Client: The target is the FAD assembly factor SdhE from Abyssibacter: MSEARMPRGRLKWLCRRGMKEHDVLFERFLALEYDQLPEAGQDAFIRLAEMDDPEVNAIFLGRMPAPDEQIRAIVDRMVQLRG

The starting nanobody is: QVQLQESGGGLVQAGGSLRLSCAASGGSFRIIALGWFRQAPGKEREFVAASDWSARDIYYADSVRGRFTISRDNAKNTVYLEMNSLKPEDTAVYYCAARGATLSLDGGGYQRTFWGQGTQVTVSS

Predicted structure:
Amino acid sequence: MSEARMPRGRLKWLCRRGMKEHDVLFERFLALEYDQLPEAGQDAFIRLAEMDDPEVNAIFLGRMPAPDEQIRAIVDRMVQLRG
Amino acid sequence: QVQLQESGGGLVQAGGSLRLSCAASGGSFRIIALGWFRQAPGKEREFVAASDWSARDIYYADSVRGRFTISRDNAKNTVYLEMNSLKPEDTAVYYCAARGATLSLDGGGYQRTFWGQGTQVTVSS
């Protein structure tokens, strides 16, 4: 039984970023990999999704480091999935 | 600022129906999704339903799927929630929510969630 870390609908709400490139990054990762992550990885994705886009964009562009190694791993994987 | 105006709440018997509506205006934010959350006394605010601009991303909480229907009028930035087969556990303050986006060169927010004032829905047993 999975813990209700964040209901899917609320998670999808947070993943709606309003910028097509970010929407694709978040939605693709959510669809393909999120459910298979260990709890720490799921927590890291949620922490990233709760961040505002200026911080998220800065991390994706390499202008700011990820806040921790877990989020860095998630970001790197999101970029790889986009191709 | 995004402004949200809700209407349609009230008291209804179990098994009954209500229709909520919420009109949003974006100001400097583009509205990219509209939806509903609710909060019962002593509980955390929970997601109910949302619809984005594409109309392909309509999604519901499991607890309301099949009973509630979200719809929207994009020309008016208005979202509706048709609530059918209401149960006492649906009793809550229902909040309209808007996901707004704006562009910023100085690192301001690209997206934020804005909340309405809430409308009370009470379902008597």

Consultant: Every structure and outcome here is computed, with effects judged by comparing predicted interfaces rather than by measurement.

Client: Numbering sequentially along each chain, what does D57->R in the nanobody's CDR2 do?

Consultant: It is predicted to weaken binding. D57 forms a salt bridge with target R16 while lying near the like-charged target E27. Arginine might suit E27, but it would repel R16, which may matter more. The mutant cannot be placed reliably, so the starting design remains the reference.

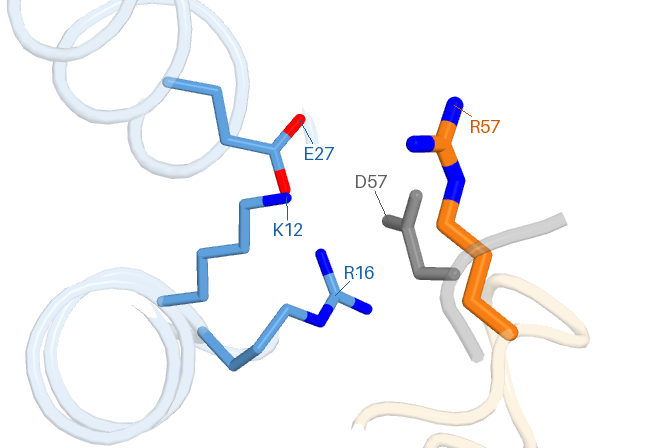
D57->R near target K12, R16 and E27, with the old side chain gray, the new one orange and target residues blue. Each close-up shows one of several predicted models, with close polar atoms joined by dashes; some don't hold up in repeat predictions, and the text doesn't count them.

Client: What about S54->E in CDR2 with G109->P in CDR3?

Consultant: The modelled interface improves, and this design becomes the reference. S54 has no steady partner, whereas E54 makes a salt bridge with target R16. G109 only grazes target P54, while proline rests against target M19, D53 and N57 and may stiffen the loop. Binder I32 loses contact with target G18. Either mutation could account for the gain.

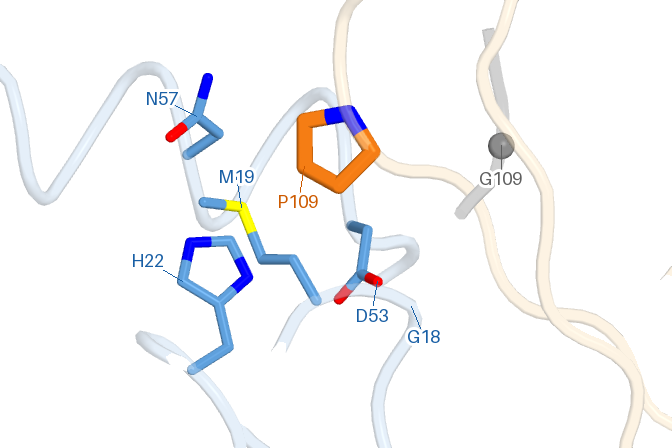
G109->P near target G18, M19, H22, D53 and N57, with the old binder overlaid on the new pose.

Client: And G35->N in CDR1?

Consultant: Predicted binding is greatly reduced. G35 sits at the very edge of W13, on a target helix. There may be no room for a larger residue there, though the mutant's position is too uncertain to confirm a clash.

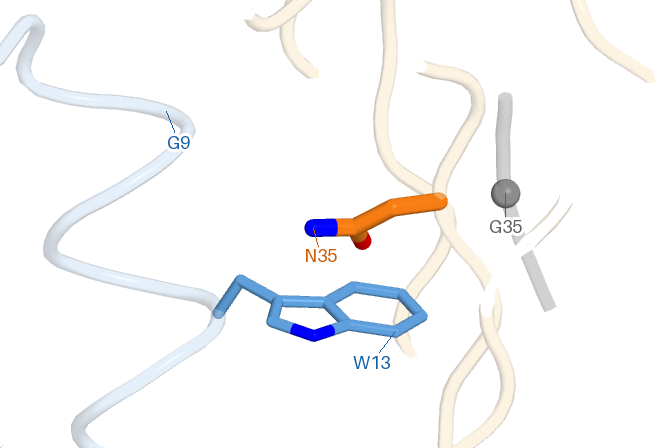
G35->N overlaid on the earlier pose, beside target G9 and W13.

Client: How do Y110->R and T113->I fare together in CDR3?

Consultant: The modelled interaction gets weaker. In the reference, Y110 lies against target P54, and T113 both touches and hydrogen-bonds to target W13. Isoleucine cannot make that side-chain bond, but with paired mutations and no dependable pose, the cause stays open.

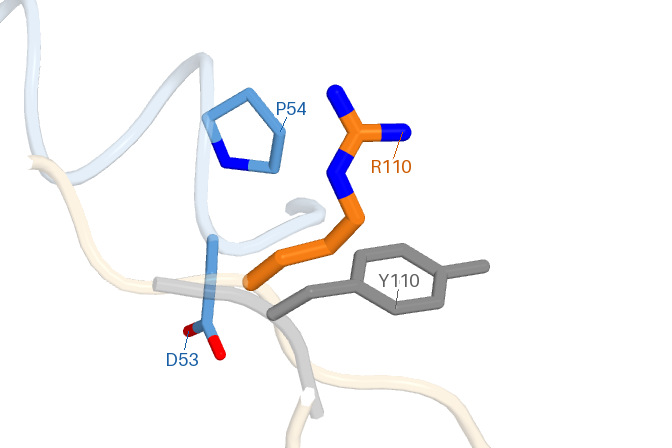
Y110->R beside target D53 and P54.

Client: What if T113->L is paired with A101->P, also in CDR3?

Consultant: That is predicted to impair binding. A101 just brushes the target loop at R17 and G18, and proline could distort the binder backbone there. Leucine also removes the hydroxyl that bonds to target W13. No clear binding arrangement emerges to separate these possibilities.

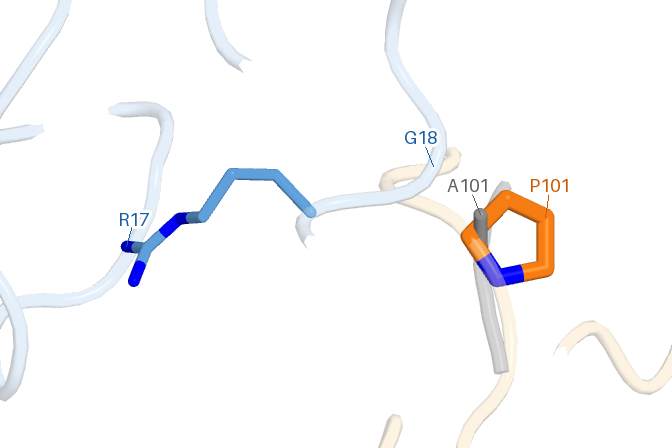
A101->P beside target R17 and G18.

Client: What happens with Q111->M in CDR3?

Consultant: The modelled interface deteriorates. Q111 fits against target R17 and D53. A long nonpolar side chain may sit poorly between those charged residues, although the mutant has no trustworthy placement.

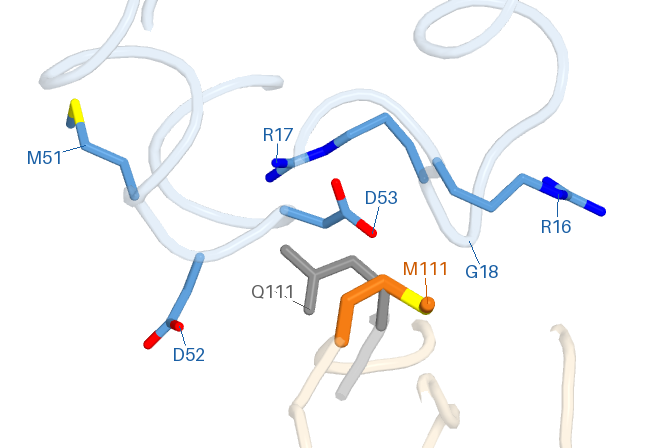
Q111->M near target R16, R17, G18, M51, D52 and D53.

Client: And Y59->R in CDR2?

Consultant: This is predicted to weaken binding sharply. The tyrosine ring covers G9 and K12 on the target helix. Arginine gives up that fit and would bring positive charge near K12, plausible reasons why the complex becomes ill-defined.

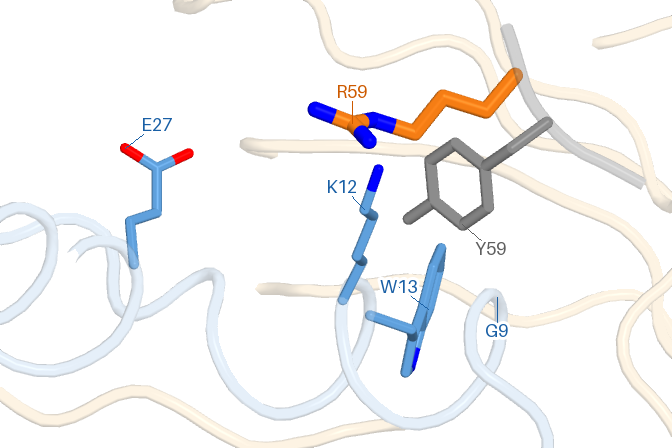
Y59->R near target G9, K12, W13 and E27.

Client: How about A50->V in CDR2, with A97->F and R99->E in CDR3?

Consultant: The modelled interaction gets much weaker, and the reference stands. All three original residues contact target W13. R99 also touches target L14 and hydrogen-bonds to the backbone of W13, L14 and R16, despite the nearby positive R17. Glutamate cannot donate those bonds, and replacing the alanines may crowd W13. Without a credible pose, no single mutation can be blamed.

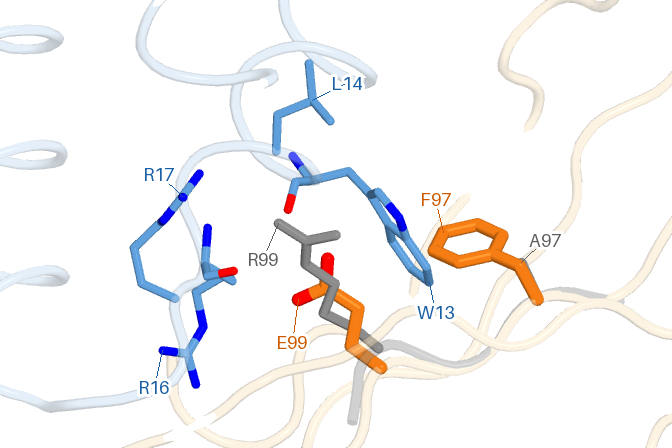
R99->E and A97->F overlaid on the earlier pose, near target W13, L14, R16 and R17.

Client: What about I32->H and G35->E in CDR1, plus Y59->W?

Consultant: Predicted binding is strongly reduced. I32 leans on target R16, G35 borders target W13, and Y59 covers target G9 and K12. Enlarging G35 or replacing Y59 is already unfavorable in single mutants, so either could contribute. The mutant's own contacts are unresolved.

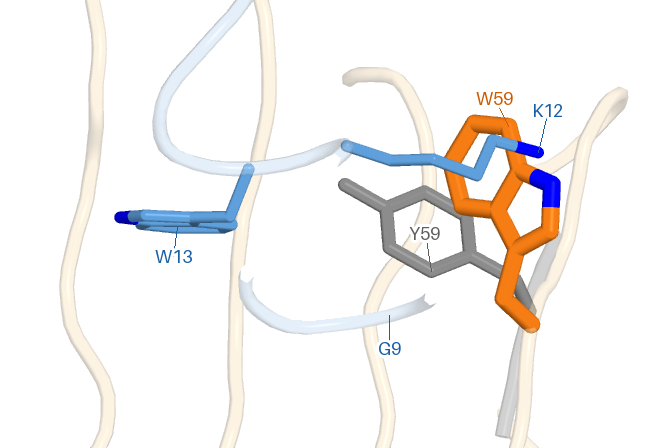
Y59->W overlaid on the earlier pose, near target G9, K12 and W13.

Client: What does T113->F do alone?

Consultant: The modelled interface deteriorates severely, leaving no convincing pose. Phenylalanine removes the hydrogen bond to target W13 and adds a bulky ring. Along with the isoleucine and leucine designs, this suggests that the position wants a compact polar group.

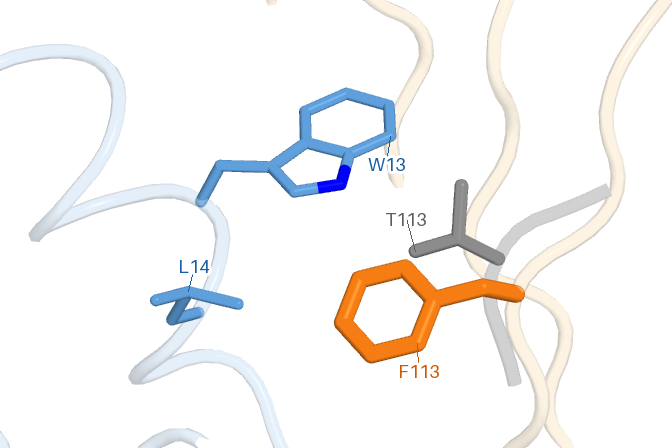
T113->F overlaid on the earlier pose, beside target W13 and L14.

Client: And the binder's D52->S in CDR2?

Consultant: It is predicted to impair binding greatly. This aspartate lies against target R16 and forms a salt bridge with it. Neutral serine cannot replace that charge pairing, which probably helps anchor CDR2. Where the mutant would sit is unclear.

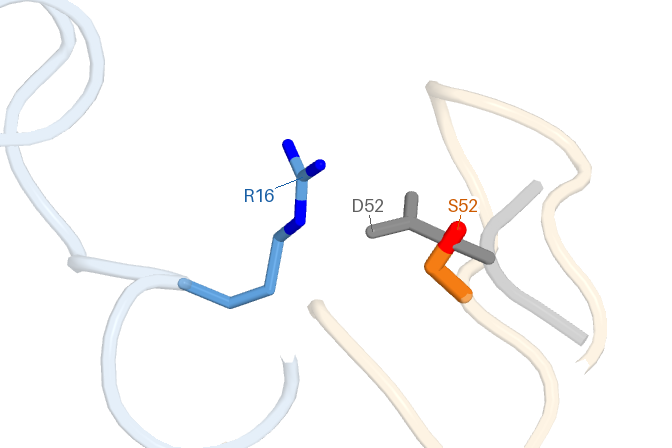
Binder D52->S beside target R16.

Client: What comes of I32->R with G108->M and R112->K in CDR3?

Consultant: The modelled interaction gets stronger, making this the new reference. Like isoleucine, R32 touches target R16. Despite their like charges, it also reaches target D23 for a salt bridge and hydrogen-bonds to the target's R17 backbone. M108 settles against target P54 and N57, where glycine has no lasting contact. Position 112 has no steady partner before or after.

Elsewhere, the backbone of binder Q111 gains a hydrogen bond to target D53, while salt bridges from binder E54 to target R16 and binder D57 to target K12 disappear. The new contacts at 32 and 108 plausibly outweigh these losses, but neither is isolated.

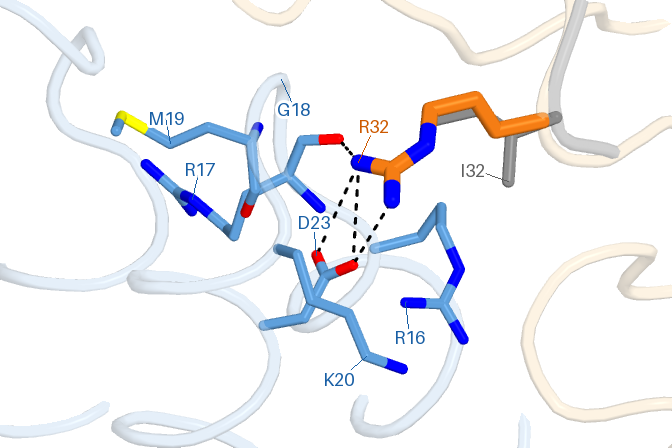
I32->R near target R16, R17, G18, M19, K20 and D23.

Client: What about Y110->S by itself?

Consultant: Predicted binding is improved, so serine is carried forward. Tyrosine rests on target D52 and P54, whereas serine hydrogen-bonds to that aspartate. Binder D57 regains its salt bridge with target K12, and Y59 bonds to the target's W13 backbone, although binder A33 loses contact with W13 and Q111 loses its backbone bond to target D53. The smaller polar residue may let the whole interface settle differently.

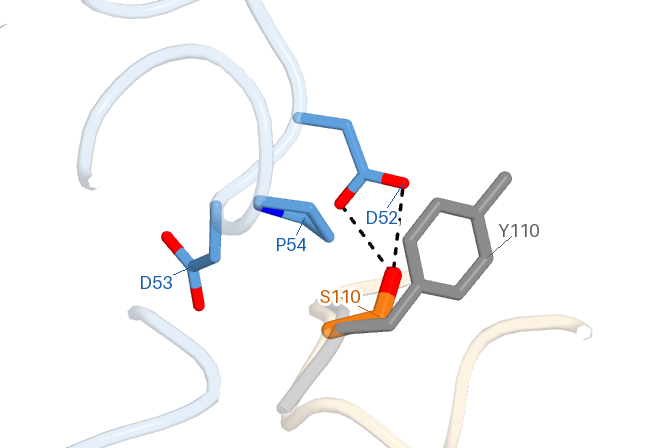
Y110->S near target D52, D53 and P54.

Client: And Q111->A next to it?

Consultant: This is predicted to strengthen binding and becomes the reference. Q111 touches target R17 and D52, with hydrogen bonds to target M51, D52 and D53. Alanine keeps the R17 contact and bonds to D53 through its own backbone. Binder A33 returns to target W13, P109 shifts from target M19 to G18, and S110 loses its bond to target D52. Given the methionine result, small size may matter more here than side-chain hydrogen bonds.

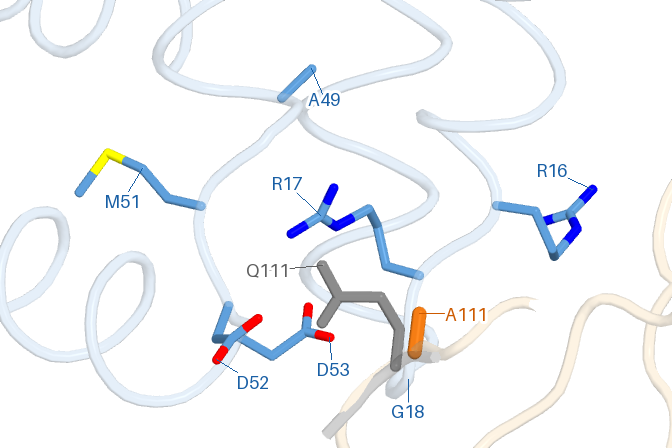
Q111->A near target R16, R17, G18, A49, M51, D52 and D53.

Client: How does A33->M in CDR1 fare?

Consultant: The modelled interaction gets far weaker. Methionine keeps alanine's contact with target W13 and extends to target R16, while binder E54 loses its contact with R16. The extra bulk may disturb this region, though the contacts hardly explain so large a drop.

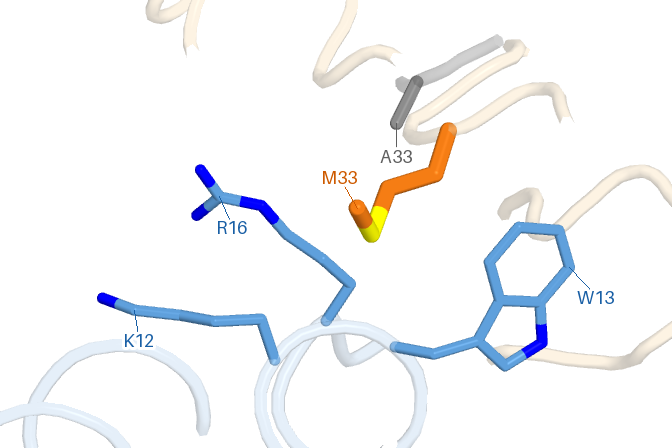
A33->M near target K12, W13 and R16.

Client: What about D106->W in CDR3?

Consultant: Predicted binding is essentially unchanged, so the reference stays. Aspartate only skims target P54, and tryptophan finds no consistent partner. The position seems too peripheral for a large ring to help.

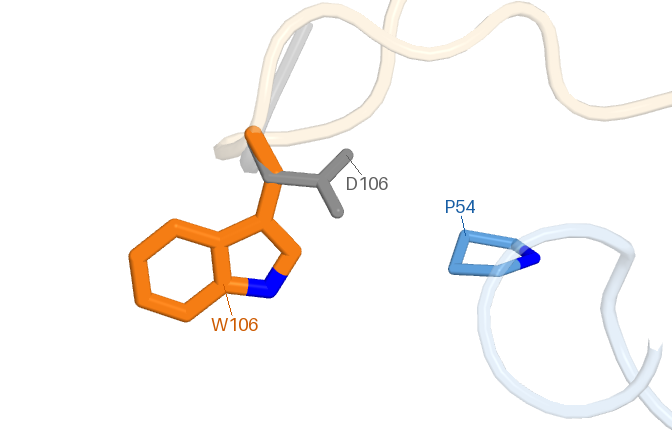
D106->W near target P54.

Client: And A55->W in CDR2?

Consultant: It is predicted to weaken binding. Alanine scarcely reaches target R16, whereas tryptophan lies against it. Binder R32 and E54 both lose their close fit to R16, although P109 regains target M19. The ring may simply displace more useful partners.

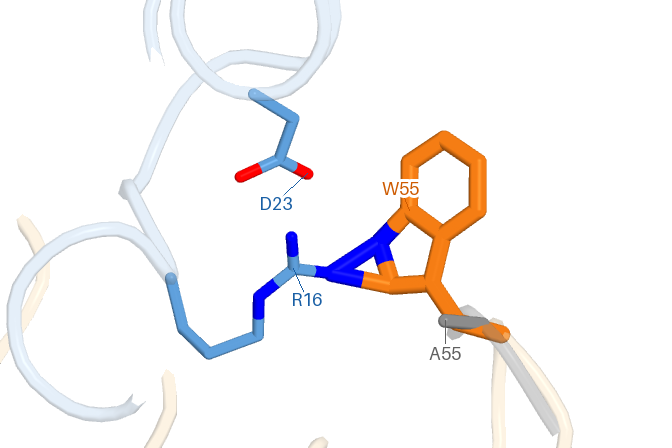
A55->W near target R16 and D23.

Client: What if A55->R comes with R32->K?

Consultant: The modelled interaction is about as strong as before, and neither mutation is kept. K32 reproduces the contacts of R32. R55 forms salt bridges with target D23 and E27 but also presses against the positive target R16, with which binder E54 now pairs by charge. Attraction and repulsion may cancel, or the two mutations may offset each other.

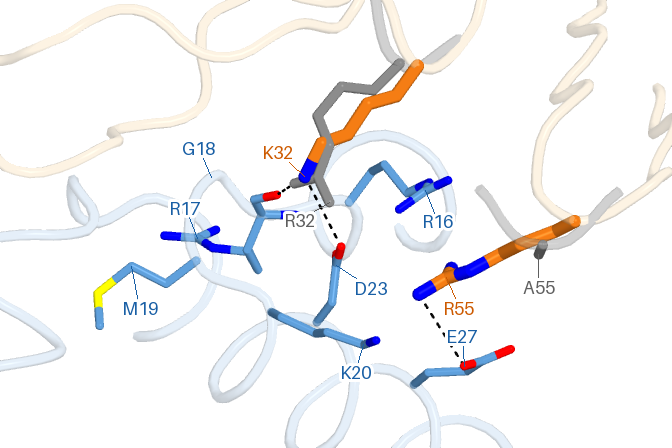
R32->K and A55->R near target R16, R17, G18, M19, K20, D23 and E27.

Client: And R32->K with T113->D?

Consultant: Predicted binding is effectively the same. K32 loses its close fit to target R16 but retains the target D23 salt bridge and R17 backbone bond. D113 touches and hydrogen-bonds to target W13 as threonine does, supporting the idea that a small polar residue suits this spot. The reference is retained.

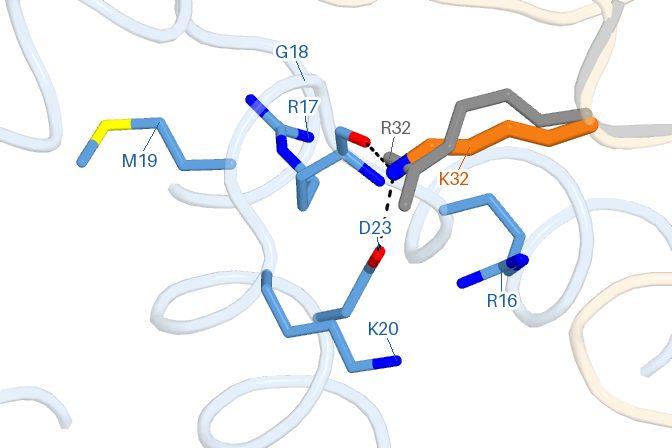
R32->K near target R16, R17, G18, M19, K20 and D23.

Client: Which design is best overall?

Consultant: The one carrying I32->R, S54->E, G108->M, G109->P, Y110->S, Q111->A and R112->K. Its predicted binding is greatly improved over the start, though confidence in the modelled interface is only moderate.

Its sequence is: QVQLQESGGGLVQAGGSLRLSCAASGGSFRIRALGWFRQAPGKEREFVAASDWEARDIYYADSVRGRFTISRDNAKNTVYLEMNSLKPEDTAVYYCAARGATLSLDGMPSAKTFWGQGTQVTVSS

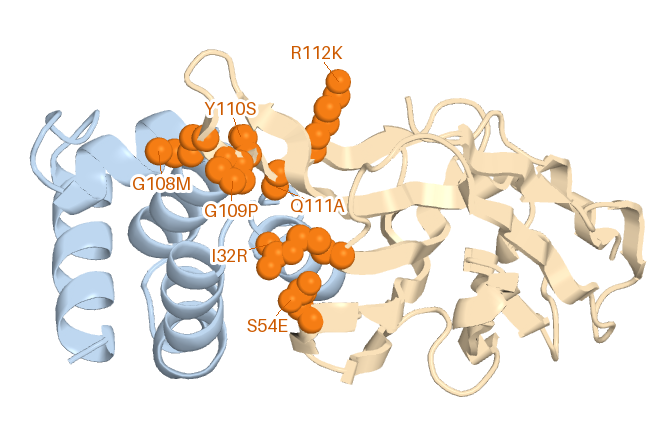
The final complex, with the target pale blue, the binder pale orange and side chains that differ from the start as orange spheres.

Client: So what does this target want from a binder?

Consultant: The predictions favor a snug pocket for target W13, lined by binder A33, F37, A50, A97, R99 and T113, with glycine kept at 35. Binder R99 supplies hydrogen bonds to the target backbone, position 113 appears to need a compact polar group, and F47 and Y59 cover the neighboring helix surface.

They also favor acidic residues at binder 52 and 57, facing target R16 and K12, and arginine or lysine at 32, reaching target D23. In CDR3, the preferred combination has M108 against target M19, P54 and N57, P109 against target G18, and small residues at 110 and 111 that hydrogen-bond to target D53.

The predictions argue against added bulk around target W13, a large ring at binder 55, losing the negative charge at 52 or 57, and replacing Y59. Extra contacts alone do not ensure stronger predicted binding, especially when they displace existing ones.